# Side-chain edits in a minibinder against a Cellvibrio DUF3224 domain-containing protein

Sequence of the target, a DUF3224 domain-containing protein from Cellvibrio: MRNRIVKWISGILLASCGSVVAAEALPKTGTINLQAINKGTSSTKYNDEYTHGTITGVTFNEQQKGLMHMGKSACSFSVFTHEKVNKSVGFCSYEDKEGDKIFIQYEGTSAAEGEWSGVDEIIGGTGKFKNIRGDGAYSCAGTDKEGEFPCTVKLAYQLP

Sequence of the 71-residue starting minibinder: MEEIRRKLELVVHDDPKAKALGGWVVEFVEHSPDEQLVKDVLISFFRSLRKKYRKNPVKVRILDELIKMAQ

Computed backbone of the complex, before any changes:
């Protein structure tokens, strides 16, 4: 399977220029619009008002060829009630298929069980995302199963 | 996967955004080596559609079948 792809590529083109790696520079500013399919992987309930846990999932860029299409998400969350408001705070790492990461800090609120929305802050990255900054929003609709978090994520980013 | 793809088309054929996401999910499932992640992603995706289409009993029925097939 992988050998057939390599054979096709190697059999066709003249060398150095025609086989240029598609390592294009990222725009200095842009947007990343994701649909994430997330599932909780652990949770610890400390009391009736505080739970901490972890989430993993897969991201799809709405423009299909954009950043983080078929990427991996790994997040932590703390959900708690403060002054009768259900709040969440947490962090996410989004990793693309090259292993480069964007790190997010988020906070939000819930209007209904399993449904969360709020704001994101891009707090850093690795590789081609080194020193990335930005912010955005997220919304998670939930499913009929506890611990499933289909989300939309919209980020506006800047690179130095 | 062919039967899953066929039934999913019956659910999303008239919803361009869900159809696009469904295509990406199926492609991910077919190429990912992480069997547990693949299963979790597929089932969670079908449940998200089930909630979206909860007022359409034909689609809900097909989605219940899809969820069973993915387990």
């Amino acid at each position: 399977m992988r050998n057939r792809i390599v054979k096709w590529i190697s059999g066709i083109l003249l060398a150095s220029c025609g086989s240029v790696v598609a390592a294009e520079a990222l725009p200095k500013t842009g947007t990343i619009n994701l649909q994430a399919i997330n599932k909780g992987t652990s949770s610890t309930k400390y009391n009736d008002e505080y739970t901490h846990g972890t989430i993993t999932g897969v991201t799809f860029n709405e423009q299909q060829k954009g950043l983080m299409h078929m990427g991996k998400s790994a997040c932590s969350f703390s959900v708690f009630t403060h002054e009768k408001v259900n709040k969440s705070v947490g962090f996410c790492s989004y990793e693309d298929k090259e292993g480069d990461k964007i790190f997010i800090q988020y906070e939000g609120t819930s209007a209904a069980e399993g449904e969360w929305s709020g704001v994101d802050e891009i707090i850093g990255g690795t590789g081609k995302f080194k020193n990335i900054r930005g912010d955005g929003a997220y919304s998670c609709a939930g499913t009929d199963k506890e611990g499933e978090f289909p989300c939309t994520v919209k980020l506006a980013y800047q690179l130095p | 996967m062919e039967e899953i793809r066929r039934k999913l088309e019956l659910v999303v054929h008239d919803d361009p955004k869900a159809k696009a996401l469904g295509g990406w999910v199926v492609e991910f499932v077919e190429h990912s080596p992480d069997e547990q992640l693949v299963k979790d992603v597929l089932i969670s995706f079908f449940r998200s559609l089930r909630k979206k289409y909860r007022k359409n009993p034909v689609k809900v029925r097909i989605l219940d079948e899809l969820i069973k097939m993915a387990q």

The site combined a nonpolar patch on the target's strands (Ile37, Val58, Phe60, Pro150) with polar loop residues, including Glu62, Gln64, His69 and the stretch from Thr143 to Lys145. Target Lys39 and Glu148 added charge to the strands. The binder met this surface with its second and third helices.

All structures and binding effects were computed, and none was measured. Each design was built on and compared with the current lead, initially the starting binder.

## Tyrosine in place of Leu37

Binder Leu37, in helix 3, rested against target Val58. The design bearing tyrosine was predicted to perform like the current lead, and leucine was retained. The ring only grazed target Thr56, Gly57 and Val58, so its bulk apparently added no useful packing.

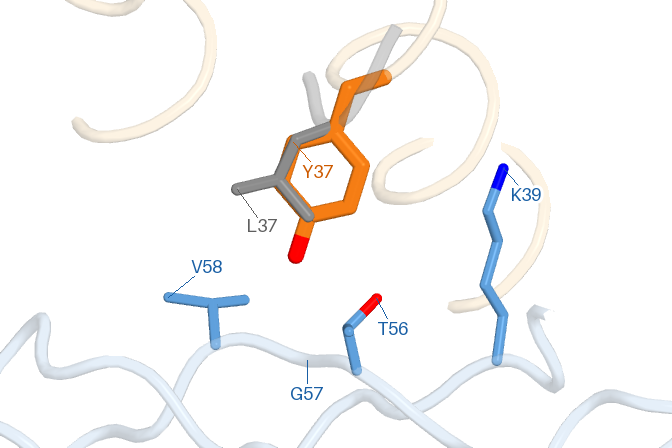
Tyrosine (orange) in place of binder Leu37 (gray), with target Lys39, Thr56, Gly57 and Val58 (blue). Each close-up shows one of several predicted models, with close polar atoms joined by dashes; the text follows the consensus of the predictions, so the two can differ.

## Glycine in place of Ser44

Binder Ser44, in helix 3, lay against target Glu148. The predicted effect of glycine on binding was an improvement, and this design became the current lead. Gly44 made only faint contact with target Ile37, Thr143 and Glu148. The gain may have come from removing a hydroxyl poorly suited to a partly nonpolar spot.

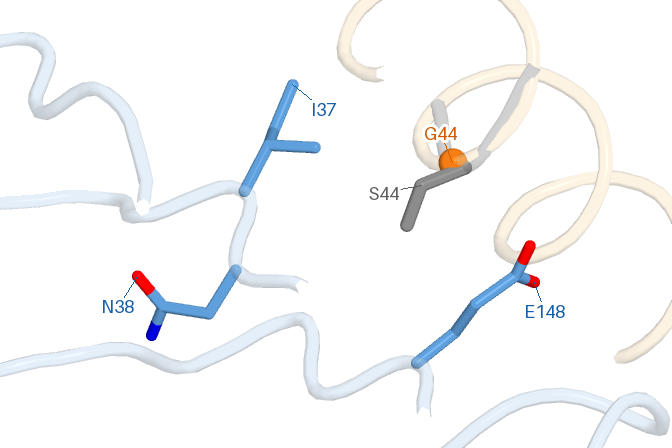
Glycine in place of binder Ser44, with target Ile37, Asn38 and Glu148.

## Proline in place of Arg47

Binder Arg47, in helix 3, lay along target Thr143, Glu148 and the like-charged Lys145, forming a salt bridge with Glu148. With proline, the modelled hold on the target was far looser. Pro47 scarcely reached Glu148, and binder Asp40 lost its salt bridge to target Lys39. Proline, lacking a backbone NH, probably also strained the helix.

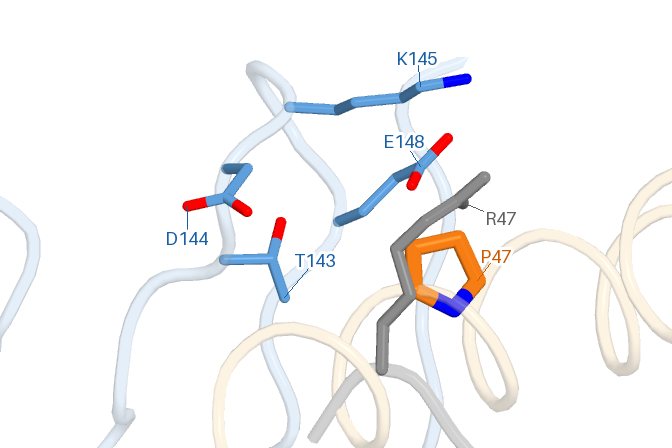
Proline in place of binder Arg47, with target Thr143, Lys145 and Glu148.

## Alanine in place of Ile43 and lysine in place of Arg47

Binder Ile43 only brushed target Glu148, the salt-bridge partner of binder Arg47. Alanine and lysine together were computed to be strongly unfavorable for binding. Ala43 had no lasting contact, while Lys47 kept the bridge and touched target Thr143 but not Lys145. Positive charge thus seemed insufficient, although the two edits' effects could not be separated.

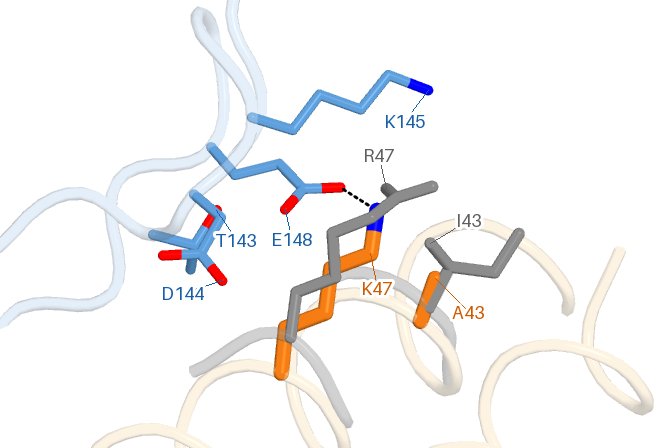
Alanine and lysine in place of binder Ile43 and Arg47, with target Thr143, Lys145 and Glu148.

## Serine in place of Leu21 and histidine in place of Trp24

In helix 2, binder Leu21 touched target Gln35 and Phe60, while binder Trp24 covered target Phe60, Asn61, Glu62, Gln64 and His69. Serine and histidine together were predicted to destabilize binding severely. Ser21 hydrogen-bonded to Gln35 but left Phe60, and His24 kept only Phe60 and His69. Reduced nonpolar cover, from either edit or both, was a plausible cause.

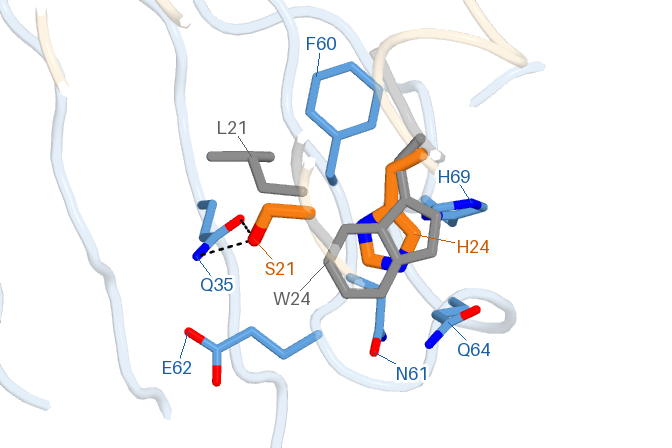
Serine and histidine in place of binder Leu21 and Trp24, with target Gln35, Phe60 and His69.

## Valine in place of Trp24 and phenylalanine in place of Glu27

Binder Trp24 spanned target Phe60 and the adjoining loop, and binder Glu27 met target Met70. The design bearing valine and phenylalanine was predicted to underperform the current lead by a wide margin. It could not be placed reliably on the target, so no contacts explained the loss.

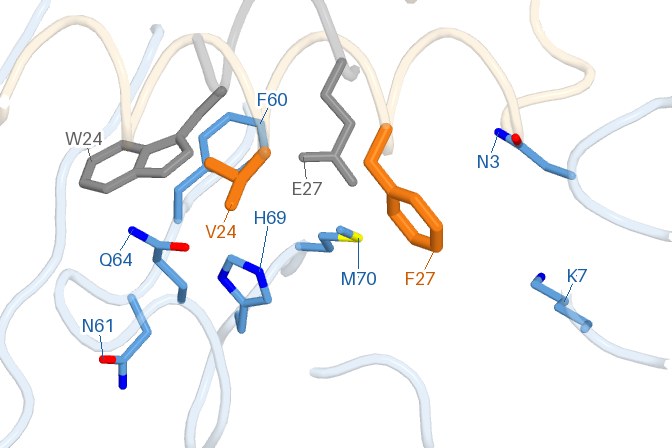
Valine and phenylalanine in place of binder Trp24 and Glu27, with target Phe60, His69 and Met70.

## Alanine in place of Lys17 and glutamate in place of Arg47

Binder Lys17, in helix 2, skimmed target Gln35 and Glu62, while binder Arg47 paired with target Glu148. The computed effect of the two edits was a large reduction in binding. The bound arrangement was uncertain. Repulsion between the new glutamate and Glu148 may have contributed, but neither edit was tested alone.

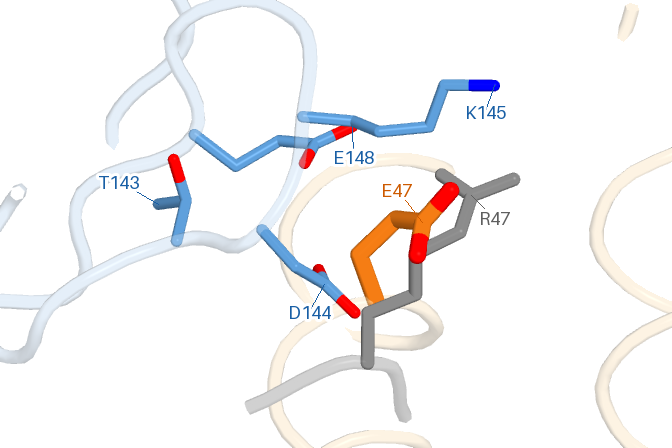
Glutamate in place of binder Arg47, with target Thr143, Asp144, Lys145 and Glu148.

## Proline in place of Arg50

Binder Arg50, in helix 3, formed a salt bridge with target Asp144. Proline left the predicted hold much looser. Pro50 made no persistent contact, and binder Lys51 stopped packing against target Thr143, suggesting a disturbance of the helix beyond the missing bridge.

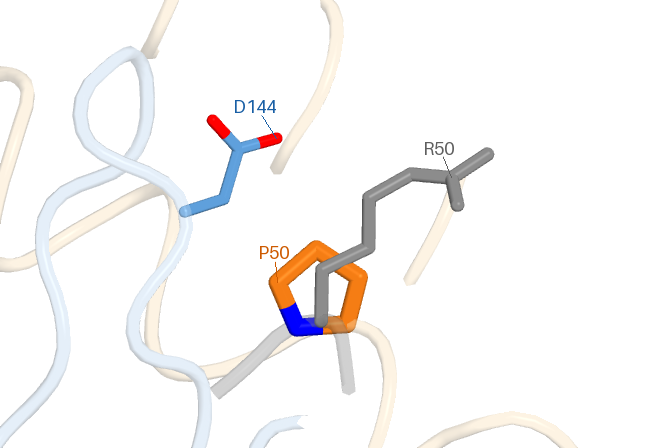
Proline in place of binder Arg50, with target Asp144.

## Threonine in place of Arg47

Binder Arg47 reached across target Thr143, Lys145 and Glu148. Threonine was computed to be highly unfavorable for binding. It touched Thr143 and hydrogen-bonded to Glu148, while binder Ile43 took up contact with Lys145. These contacts apparently could not replace those of a long side chain.

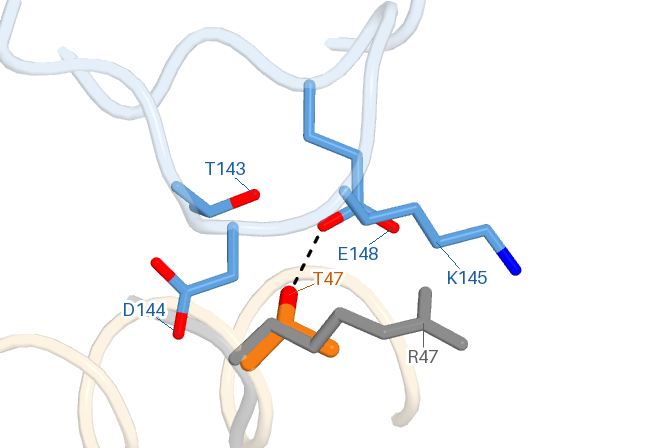
Threonine in place of binder Arg47, with target Thr143, Lys145 and Glu148.

## Threonine in place of Trp24

Binder Trp24 spread over target Phe60, Asn61, Glu62, Gln64 and His69. Threonine was predicted to be neutral for binding and was not kept. It touched only Phe60 and His69, but binder Lys17 gained a salt bridge to target Glu62. Either that bridge compensated or the indole had contributed less than its size implied.

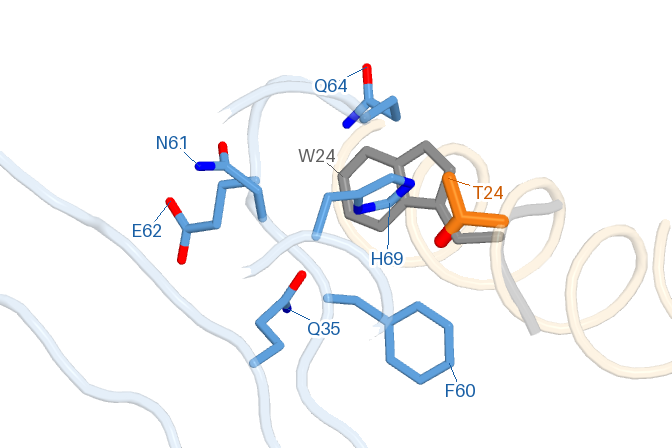
Threonine in place of binder Trp24, with target Phe60, Glu62 and His69.

## Leucine in place of Val41

Binder Val41, in helix 3, sat against target Val58. The design bearing leucine was expected to perform like the current lead, which stayed unchanged. Leu41 also reached target Ile37 and Phe60, so the patch seemed to accept a larger aliphatic group without rewarding it.

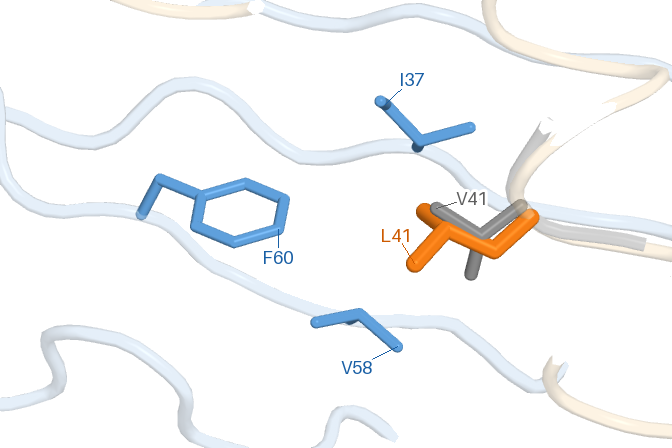
Leucine in place of binder Val41, with target Ile37, Val58 and Phe60.

## Leucine in place of Trp24

Binder Trp24 contacted both target Phe60 and the polar loop beside it. The predicted effect of leucine was a steep reduction in binding. Leu24 touched target Phe60, Gln64 and His69, the binder shifted, and its Val41 met Phe60. A purely nonpolar side chain may have suited this polar edge poorly, since tryptophan and threonine can both form hydrogen bonds.

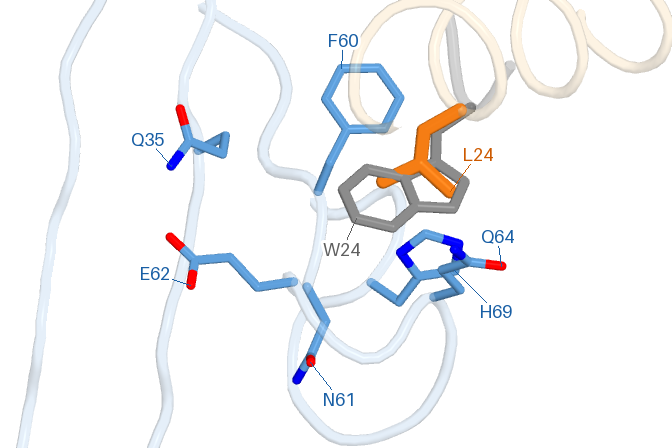
Leucine in place of binder Trp24, with target Phe60, Gln64 and His69.

## Aspartate in place of Arg47

Binder Arg47 offered a positive charge to target Glu148. With aspartate, the modelled hold was looser. Asp47 touched target Thr143 and the like-charged Glu148, and binder Arg50 lost its bridge to target Asp144. Short reach and repulsion were likely causes, though the contacts did not explain why the loss was smaller than with threonine.

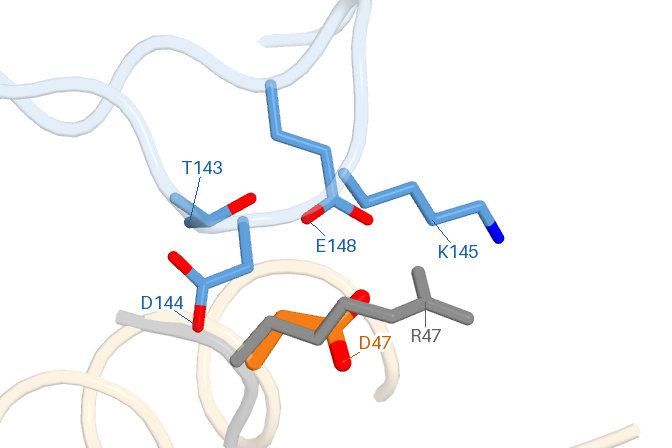
Aspartate in place of binder Arg47, with target Thr143, Asp144 and Glu148.

## Valine in place of Gly44

Binder Gly44 hardly reached target Ile37, Thr143 and Glu148. Valine was computed to be favorable for binding, and this design became the current lead. Val44 packed against Ile37 and Glu148, and binder Val41 also gained Ile37, although binder Phe28 lost target Met70. Valine probably filled the space glycine had left, without serine's polar hydroxyl.

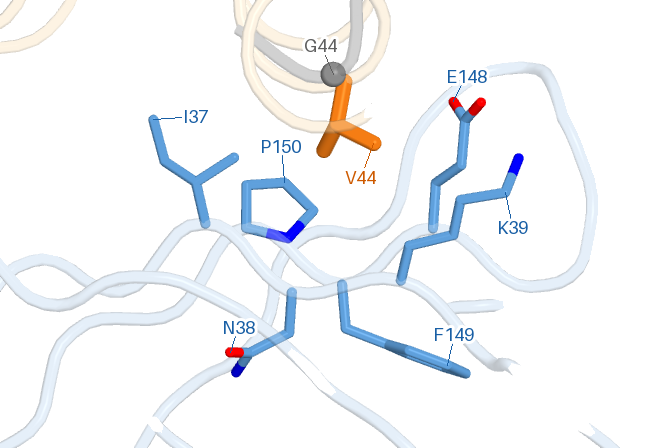
Valine in place of binder Gly44, with target Ile37, Glu148 and Pro150.

## Aspartate in place of Trp24 and alanine in place of Val29

Binder Trp24 still covered target Phe60 and the adjoining loop, whereas binder Val29, also in helix 2, had no regular target contact. Together the edits were predicted to stabilize binding, and both passed into the current lead.

Asp24 touched target Phe60, Gln64 and His69 and hydrogen-bonded to Gln64. Binder Ala20 gained packing and a backbone hydrogen bond with the same glutamine, and binder Phe28 regained target Met70. These polar contacts offered a likely explanation, but Ala29, though still off the interface, could have contributed indirectly.

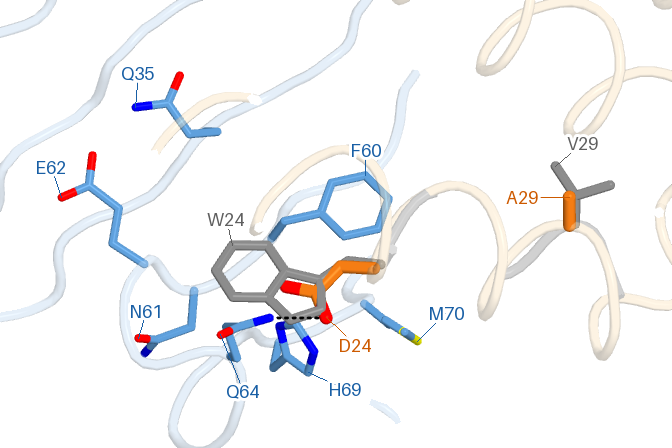
Aspartate and alanine in place of binder Trp24 and Val29, with target Phe60, Gln64, His69 and Met70.

## Isoleucine in place of Asp40

Binder Asp40, in helix 3, lay against target Lys39 and formed a salt bridge with it. The design bearing isoleucine was predicted to match the current lead and was not adopted. Ile40 kept the packing without the bridge, suggesting that this charge pair was replaceable.

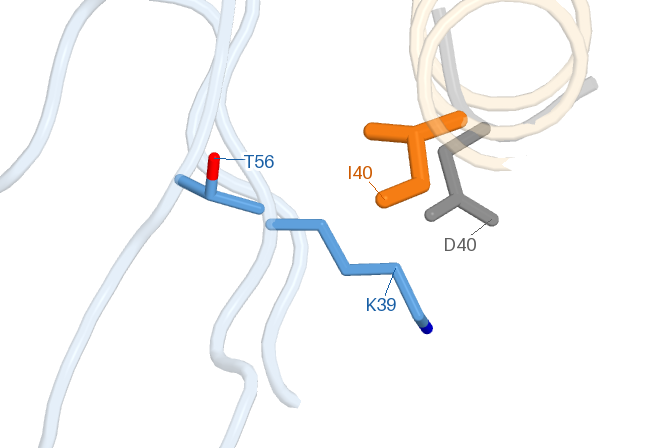
Isoleucine in place of binder Asp40, with target Lys39 and Thr56.

## Tyrosine in place of Arg47

Binder Arg47 still touched target Thr143 and Lys145 and bridged to Glu148. The computed effect of tyrosine on binding was neutral, and arginine stayed. Tyr47 packed against the same residues without a salt bridge, and binder Arg50 lost its bridge to target Asp144. At least in this background, reach seemed to matter more than charge.

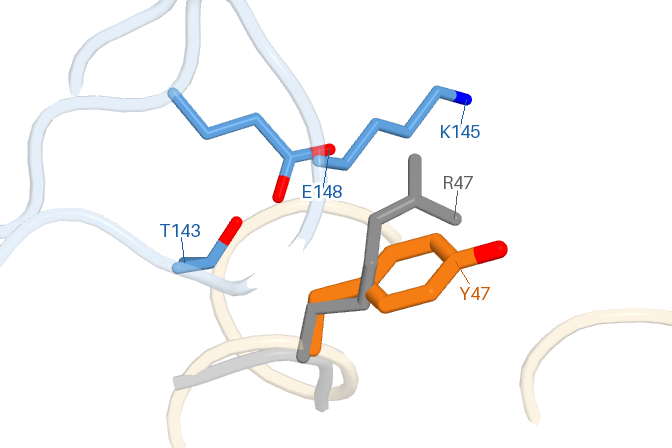
Tyrosine in place of binder Arg47, with target Thr143, Lys145 and Glu148.

## Isoleucine in place of Val44

Binder Val44 nestled against target Ile37, Glu148 and Pro150. With isoleucine, the predicted hold was neither tighter nor looser, and valine was retained. Ile44 exchanged contact with target Pro150 for Lys39, apparently an even trade between similar branched side chains.

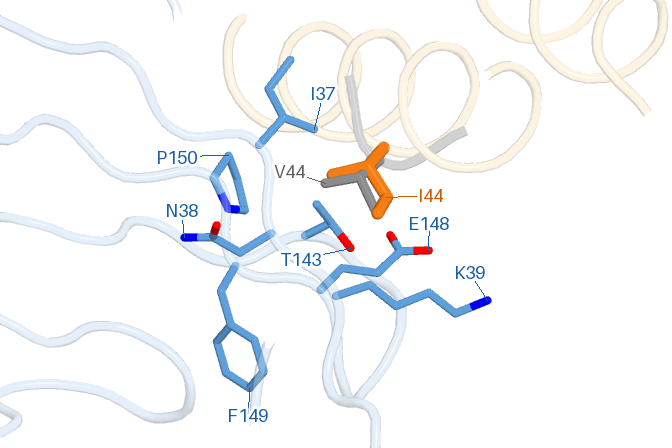
Isoleucine in place of binder Val44, with target Ile37, Lys39, Glu148 and Pro150.

## The final design and the target's preferences

Sequence of the best design overall: MEEIRRKLELVVHDDPKAKALGGDVVEFAEHSPDEQLVKDVLIVFFRSLRKKYRKNPVKVRILDELIKMAQ

It carried aspartate in place of Trp24, alanine in place of Val29 and valine in place of Ser44. It was predicted to bind far better than the starting binder, with a confidently modelled interface.

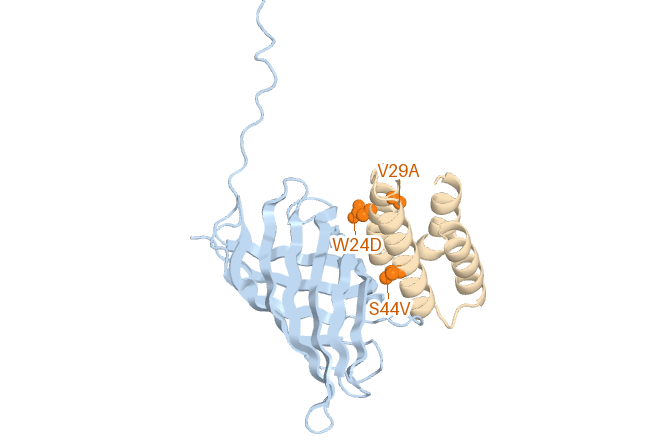
The final complex, with the target in pale blue, the binder in pale orange and side chains that differ from the start as orange spheres.

The predictions favored a nonpolar center, with binder Leu21, Val25, Phe28, Leu37, Val41, Val44 and Phe45 covering target Ile37, Val58 and Phe60. Position 44 did best with valine or isoleucine, while extra bulk at 37 or 41 brought no gain. The roles of binder Val25, Phe28 and Phe45 were inferred from contacts alone.

At the edges, the predictions favored a long or broad side chain at binder position 47, arginine or tyrosine, spanning target Thr143, Lys145 and Glu148. At binder position 24 they tolerated threonine and favored aspartate hydrogen-bonded to target Gln64, although aspartate was tested only alongside Ala29. Individual salt bridges appeared less important than this fit.

They argued against proline at binder positions 47 and 50, short or acidic side chains at 47, and leucine at 24. More tentatively, because these came in paired edits, they also disfavored serine at 21, histidine or valine at 24, and lysine at 47.